The target is a DUF3846 domain-containing protein from Mammaliicoccus.

Target sequence: MFLKFDDQKKKLNDVSKNKKQANLEFLRKQLDCKLVDVQTIGLIDVWVDDEGLLTNNYEHIHTLKYKDEIGRVVEELTIAGSFVFADYNQEGETIPLTNEMKKFIRENIEITSETPQEYVSRTNGNEYNDGI

Starting nanobody sequence: QLQLVESGGGLVQPGGSLRLSCEASGFTVSRYFMGWYRQAPGKQRELVAYIKYNGFTNYADSVKGRFTISRDNAKNTVYLQMNSLRPEDTAIYYCAKRYINDDNGAAFYWGKGTPVTVSS

Structure prediction before any mutation:
């Protein structure tokens, strides 16, 4: 199972890949895009629409905050549109999340969603970009 | 042509220090996730530290406070400063770049590795 954060519903959902389906084909379908990219938070892959800003394939900007054992934010990541959490093996190949990892994500990664207008207001007029 | 060349490994006594270097060519290190991994004999390869394109760094619990990852964008090089070395830090240390692979989703591109031995 993977975890998809749905941009419109602002909710994490379990999603399954058919074993015969290629990983990138699955991710493109889940993110409704032609080109995906991978970012990370902690040791967890975060798959995103690589062209979402160009194609306007988003309604929200999401801020992910990774928290340590005492609740301190130790890493922050911002994403426009939907995204998919995935694990990887020792060779870096994409694999499904274990139940333990899904529980960890739900408990330790805080997701806050805002419209592009709300984001610009909060960041003193700065438009969102991928930081690339 | 894409290359990662690690250097700076060697033999050191417990409590000593080493600085590992990963010189990259064929891409710009500041645009990617760059990591240091290690593999001890008979063990699986494990994450040591990483640095992201936005400068965020993180560490495995076993090395926090002793190791520091950094980069020099002008030299296109990622560093791992290792202080207060212990015998359990003995491993081959690899530099890694994350890339997209159609068959697997993502994968790591690995350097050749540089051996580190911590022994009295």
């Amino acid at each position: 199972m993977f975890l998809k954060f749905d941009d419109q519903k602002k909710k994490l959902n379990d999603v399954s890949k058919n074993k015969k389906q290629a990983n990138l084909e699955f991710l493109r379908k889940q993110l409704d895009c032609k080109l995906v990219d991978v970012q990370t938070i902690g040791l967890i892959d975060v798959w995103v629409d690589d062209e979402g800003l160009l194609t306007n394939n988003y309604e929200h900007i999401h801020t992910l905050k990774y928290k340590d054992e005492i609740g301190r934010v130790v890493e922050e990541l911002t994403i426009a549109g939907s995204f998919v959490f995935a694990d990887y093996n020792q060779e870096g190949e994409t694999i499904p999340l274990t139940n333990e990892m899904k529980k960890f994500i739900r408990e330790n990664i805080e997701i806050t969603s805002e419209t592009p207008q709300e984001y610009v207001s909060r960041t003193n007029g700065n438009e969102y970009n991928d930081g690339i | 042509q894409l290359q990662l060349v690690e250097s700076g490994g060697g033999l050191v006594q417990p409590g000593g220090s080493l600085r590992l270097s990963c010189e990259a060519s064929g891409f710009t290190v500041s645009r990617y996730f760059m990591g240091w991994y290690r593999q001890a004999p008979g063990k699986q390869r494990e994450l040591v530290a990483y640095i992201k394109y936005n400068g965020f760094t993180n560490y495995a619990d076993s090395v926090k406070g002793r190791f520091t990852i950094s980069r020099d964008n002008a030299k296109n090089t990622v560093y791992l400063q290792m202080n207060s070395l212990r015998p359990e830090d003995t491993a081959i240390y690899y530099c890694a770049k994350r890339y997209i692979n159609d068959d697997n989703g993502a994968a790591f591109y690995w350097g050749k590795g540089t051996p580190v031995t911590v022994s009295s």

All structures here, and all judgments of whether a mutation strengthens, weakens or preserves binding, are computed rather than measured.

## Design 1: N54→H and F108→A

The starting nanobody receives N54→H in CDR2 and F108→A in CDR3. N54 has no consistent contact with the target, whereas F108 rests against target Y88, E91 and G92 and shares a backbone hydrogen bond with E91.

Predicted affinity decreases, so the starting sequence remains the incumbent, the best design so far. The mutant cannot be placed reliably on the target. Losing the aromatic ring is the likelier cause, since alanine covers much less surface, but the two mutations are not tested separately.

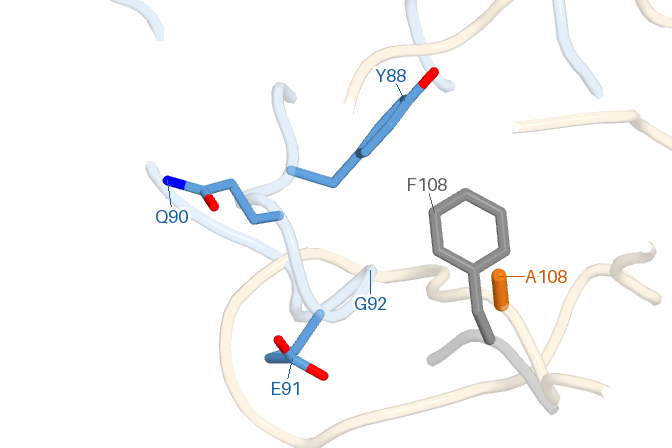
F108→A is overlaid on the earlier pose near target Y88, E91 and G92, with the old side chain gray, the new one orange and target residues blue. Only one of the repeated predictions is pictured each time, with dashes for its possible hydrogen bonds; the discussion ignores those that don't recur across predictions.

## Design 2: R98→W and N104→H

Both mutations lie in CDR3. R98 forms a salt bridge with target D45, leans on Y88 and hydrogen-bonds to the backbone of G92. N104 lies against target E93 and uses its own backbone to bond with N23 and T94.

This design is a far poorer predicted binder and is dropped. No trustworthy model of the complex emerges. Tryptophan cannot replace arginine's charge pairing, which suggests one cause, although the histidine may also contribute.

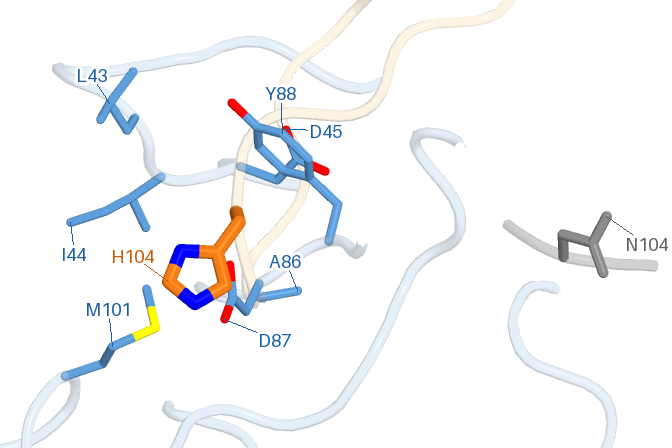
N104→H is superimposed on the earlier pose, with target L43, D45, D87 and Y88 among the residues drawn.

## Design 3: Y53→R

In the starting nanobody, Y53 of CDR2 sits against target G131. The mutation exchanges its aromatic ring for a flexible, positively charged side chain.

Computed binding goes up, and Y53→R is carried forward in the new incumbent. R53 forms a salt bridge with target D37, so the gain plausibly comes from matching an acidic surface with a basic residue. Elsewhere, binder D102 and G105 gain backbone hydrogen bonds with target L24 and A22, respectively. Binder Y50 loses its packing against target G42, and binder N104 its bond to target N23.

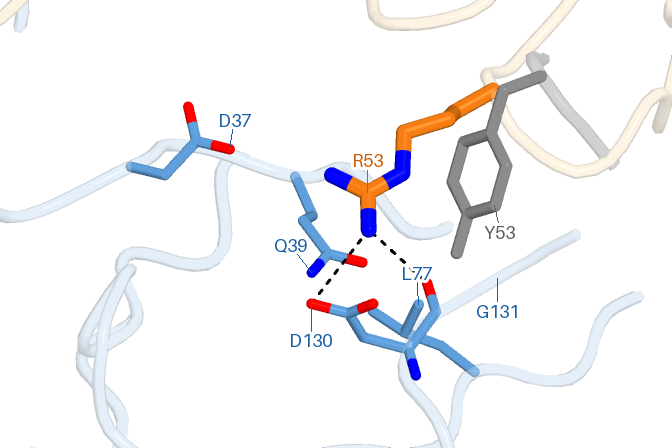
Y53→R is shown with target D37, Q39, D130 and G131.

## Design 4: F108→W

F108→W enlarges the CDR3 ring that lies against target Y88, E91 and G92.

The predicted effect is negative, and the incumbent stays. W108 keeps the contacts with target E91 and G92, including the backbone bond, but no longer packs against Y88. The backbone bonds recently gained by binder D102 and G105 disappear, while N104 recovers its bond to target N23. The larger ring probably fits this patch less well, despite its similar chemistry.

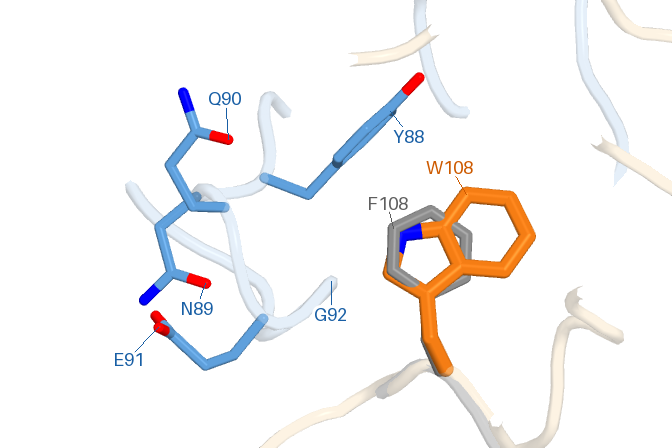
F108→W is shown beside target Y88, Q90, E91 and G92.

## Design 5: I100→V

I100 in CDR3 nestles against target L24, D37 and W47. Valine is likewise branched and hydrophobic, but one carbon smaller.

Predicted affinity is essentially unchanged, and the incumbent keeps I100. V100 reaches the same target residues, which suggests that the extra carbon adds little. Binder R53 picks up contact with target I132, and the CDR3 backbone bonds rearrange as in design 4. That rearrangement alone is therefore unlikely to explain the loss with W108.

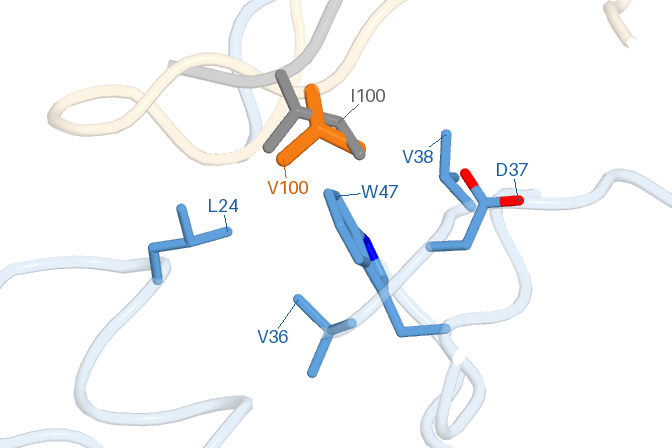
I100→V is shown among target L24, D37, V38 and W47.

## Design 6: R98→L

R98→L puts a shorter, nonpolar side chain in place of the CDR3 arginine that engages target D45, Y88 and G92.

Computed binding goes down sharply, and the mutation is discarded. The modelling finds no dependable binding arrangement, so there are no new contacts to interpret. Leucine's side chain offers neither charge nor hydrogen bonds, and would presumably leave target D45 without its partner.

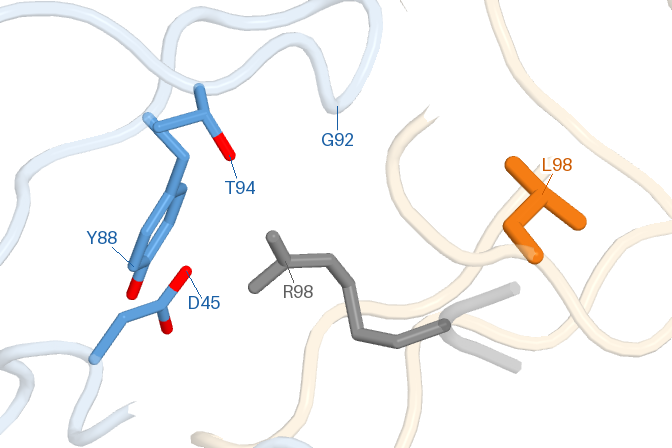
R98→L is shown with target D45, Y88, G92 and T94.

## Design 7: R98→Y

Here the same arginine, salt-bridged to target D45 and resting on Y88, becomes tyrosine, which has an aromatic ring and a hydrogen-bonding hydroxyl.

The predicted effect is strongly negative, leaving the incumbent in place. The complex cannot be modelled with confidence. A neutral polar ring apparently cannot do the arginine's job either, pointing to a need for its charge, its reach or both.

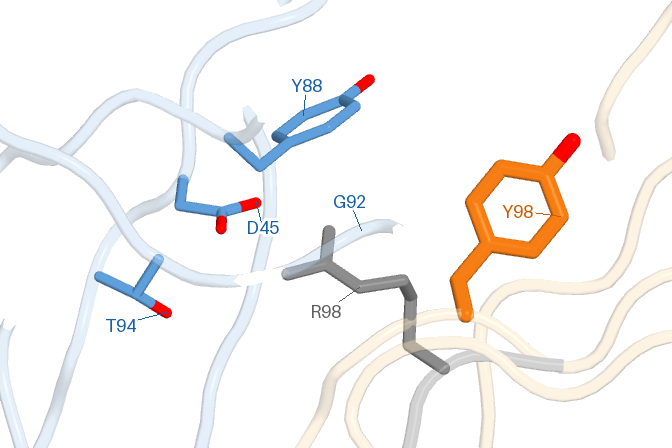
R98→Y is laid over the earlier pose beside target D45, Y88 and G92.

## Design 8: K52→N and A107→P

K52 in CDR2 makes a salt bridge with target E75 and a hydrogen bond to the backbone of T40. A107 in CDR3 shares a backbone hydrogen bond with target G92. They become asparagine and proline, respectively.

The result is a better predicted binder, and both mutations join Y53→R in the incumbent. N52 hydrogen-bonds to target E75 and the backbone of E76, while P107 only grazes target E91 and G92.

The nanobody also shifts on the target. In CDR1, S30 now bonds to the backbone of target G131, and R31 gains a backbone bond to target Q39 and a salt bridge with D130. Binder R53 gives up its salt bridge with target D37, and binder D102 and N104 lose some backbone hydrogen bonding. The added CDR1 contacts may outweigh these losses, but neither mutation can be credited alone.

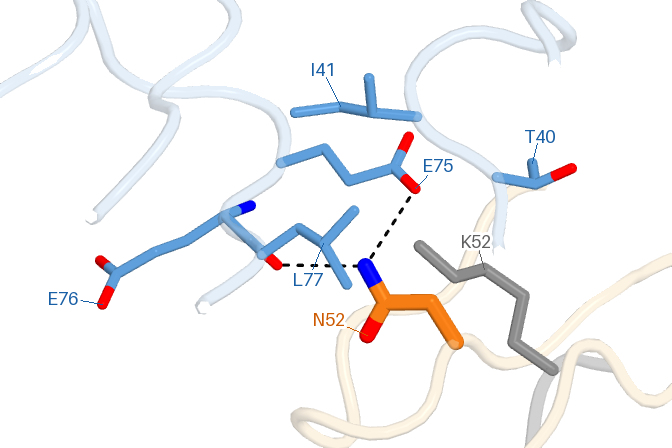
K52→N is shown near target T40, E75 and E76.

## Design 9: R98→Y and D103→N

Both sites are in CDR3. In the shifted pose, R98 still engages target D45, Y88 and G92, and also touches V38. D103 lies against target A22 and makes backbone hydrogen bonds with N23 and L24.

Predicted affinity decreases steeply, and neither mutation is kept. No reliable pose is found. Because R98→Y caused a large loss by itself, it could account for this one, and little can be learned about D103→N.

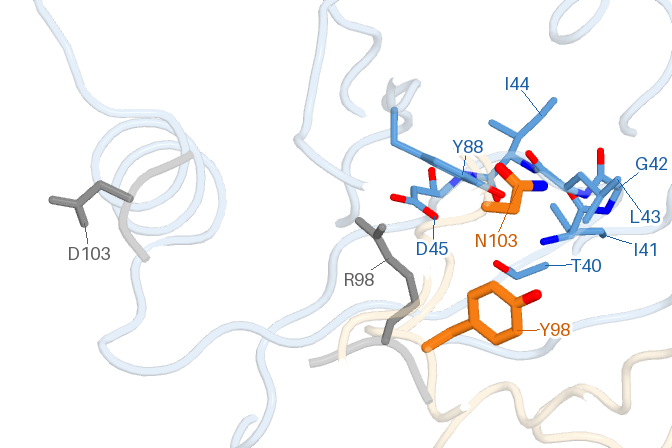
The variant with R98→Y and D103→N is overlaid on the earlier pose, with target T40, L43, D45 and Y88 drawn.

## Design 10: R98→L

R98→L is now made in the background containing N52 and P107, where the arginine contacts target V38, D45, Y88 and G92.

This is a much poorer predicted binder than the incumbent, which stands. Its placement on the target is again uncertain. The contacts gained through CDR1 do not appear to make the arginine dispensable.

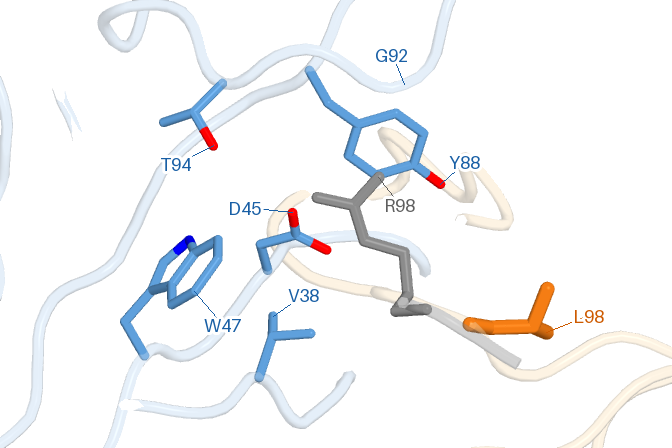
R98→L is superimposed on the earlier pose among target V38, D45, W47 and Y88.

## Design 11: D103→S

D103→S places a small, neutral side chain at the CDR3 position that touches target A22 and bonds with the backbone of N23 and L24.

Predicted affinity increases, and the incumbent takes on S103. The serine itself makes no lasting target contact. However, neighboring D102 regains the salt bridge with target R28 that it had at the start. Binder A106 gains contact with target V38 and binder N54 with target E76, while binder R53 loses touch with target L77. The benefit seems indirect: releasing position 103 may let the rest of the loop settle more favorably.

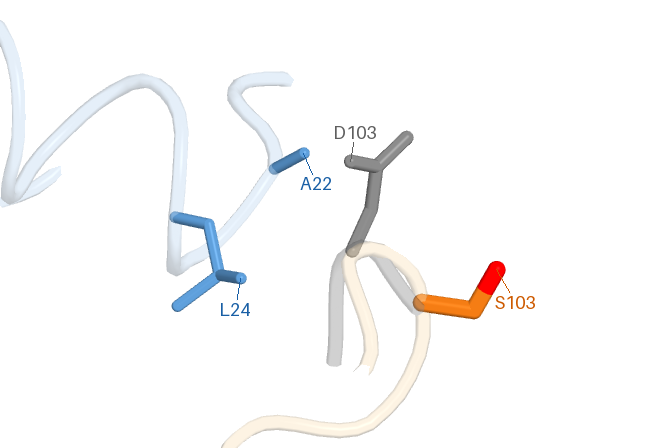
D103→S is shown with target A22 and L24.

## Design 12: A106→D and P107→S

These mutations alter adjacent CDR3 residues. A106 tucks against target V38 and W47 and shares a backbone bond with G92, while P107 only brushes target E91 and G92.

Computed binding goes down by a wide margin, so the pair is rejected. D106 hydrogen-bonds to target N23 and T94 and lies against E93 and T94, but the alanine's contacts are gone. S107 hardly meets target G92. Binder N104 loses its hold on target E93 and T94, although binder R31 gains a bond to the backbone of target D50.

A charged aspartate probably suits the hydrophobic patch poorly and may displace N104, though losing proline's rigidity could matter too. New hydrogen bonds need not repay the contacts they replace.

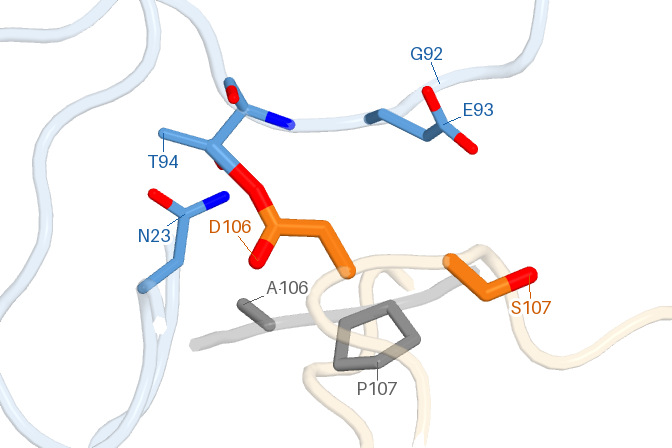
A106→D and P107→S are shown near target N23, G92, E93 and T94, with the old binder overlaid on the new pose.

## Design 13: R53→G and F56→N

Both mutations shrink CDR2 side chains. R53 now lies along target Q39 and D130 and hydrogen-bonds to Y128 and the backbone of T78. F56 covers target E75 and E76.

The predicted effect is large and negative, and the incumbent is retained. G53 makes only a backbone bond to target Q39, and N56 bonds to the backbone of target E76. Binder N52 and N58 gain hydrogen bonds, but in CDR1, S30 loses its bond to target G131 and R31 its links to target Q39 and D50. Reduced CDR2 packing may loosen the neighboring loop as well, though each mutation's share is unknown.

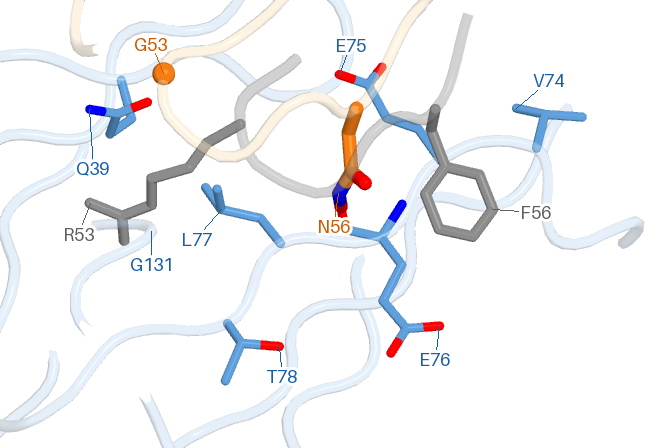
R53→G and F56→N are shown with target Q39, E75, E76 and T78.

## Design 14: N104→H

N104→H is made alone this time. The CDR3 asparagine rests against target E93 and pairs its backbone with that of T94.

Predicted affinity decreases greatly, and N104 stays. With no convincing model of the complex, contacts cannot explain the loss, although the bulkier ring might disturb the backbone pairing. The result suggests that R98→W need not have been the only problem in design 2.

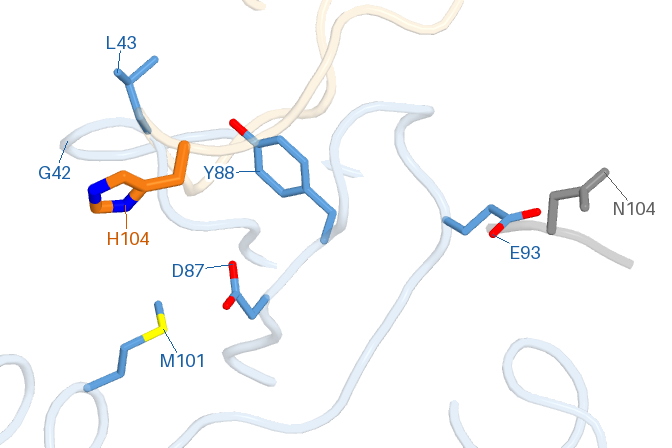
N104→H is laid over the earlier pose, with target L43, D87, Y88 and E93 among the residues drawn.

## Design 15: D102→T and A106→H

In CDR3, threonine replaces the aspartate that pairs with target R28. Histidine replaces the alanine that fits against target V38 and W47 and bonds with the backbone of G92.

The design is a far poorer predicted binder and is set aside. T102 makes only glancing contact with target L24, as does H106 with target E91. Farther away, binder S30, R31 and R53 lose polar contacts with target G131, D130 and T78, respectively. The missing salt bridge and crowding at position 106 are both plausible causes, and this design cannot separate them.

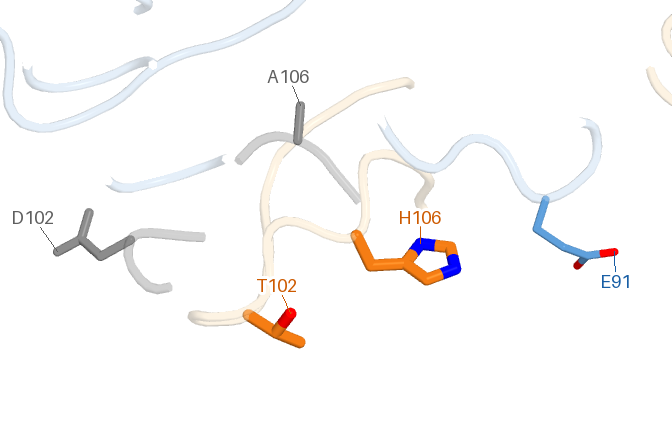
D102→T and A106→H are shown with target E91, the old binder being superimposed on the new pose.

## Design 16: R98→Y

R98→Y is introduced into the incumbent carrying S103, where the arginine pairs with target D45 and lies against Y88.

Computed binding goes down drastically, and the incumbent is unchanged. Once again, no credible pose results. Tyrosine fares badly in every background tried, consistent with a continuing need for the salt bridge.

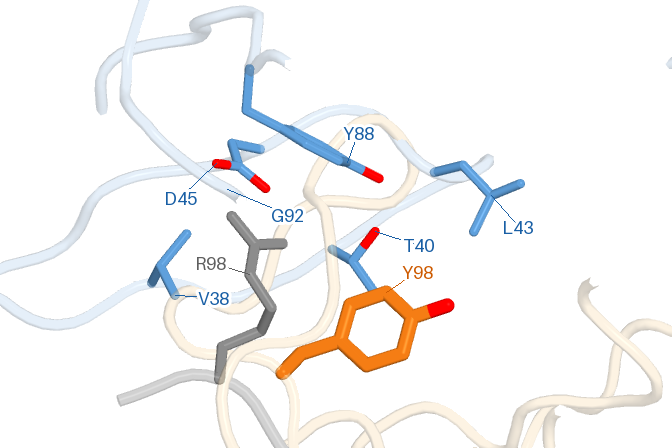
R98→Y is overlaid on the earlier pose near target V38, D45, Y88 and G92.

## The overall result

Design 11 is the best overall. It carries K52→N, Y53→R, D103→S and A107→P, is a far better predicted binder than the starting nanobody, and has a confidently modelled interface.

Final sequence: QLQLVESGGGLVQPGGSLRLSCEASGFTVSRYFMGWYRQAPGKQRELVAYINRNGFTNYADSVKGRFTISRDNAKNTVYLQMNSLRPEDTAIYYCAKRYINDSNGAPFYWGKGTPVTVSS

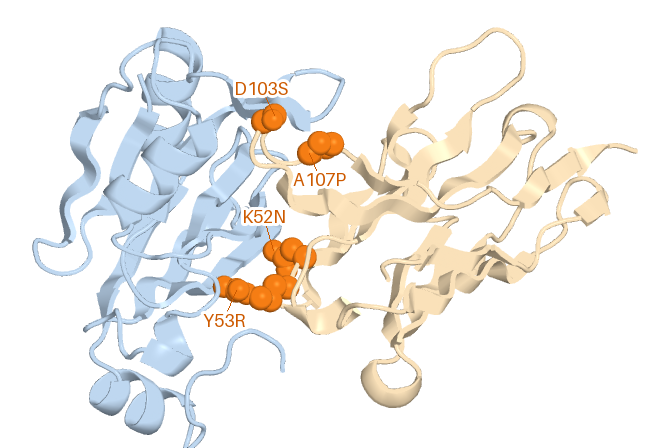
The whole final complex is shown with the target pale blue, the binder pale orange and the side chains that differ from the start as orange spheres.

## What this target wants from a binder

The predictions most clearly favor keeping binder R98 opposite target D45, and N104 alongside target E93 and T94. Around them, CDR3 does best with closely fitted nonpolar side chains: isoleucine or valine at 100 against target L24 and W47, a small alanine at 106 against target V38 and W47, and phenylalanine at 108 against target Y88. An acidic residue at 102 complements target R28, while serine is preferred to aspartate at 103. The evidence for positions 102 and 106 comes only from paired mutations.

In CDR2, the predictions favor arginine at 53, near target Q39 and D130, and asparagine at 52 when accompanied by proline at 107 in CDR3. The best model also has binder F56 covering target E75 and E76, and R31 of CDR1 pairing with target D50 and D130, though neither is tested alone.

The predictions argue against neutral replacements for binder R98, histidine at 104 and tryptophan at 108. With less certainty about the individual mutations, they also disfavor charge or bulk at 106, losing the charge at 102, and trimming the large side chains at 53, 56 and 108.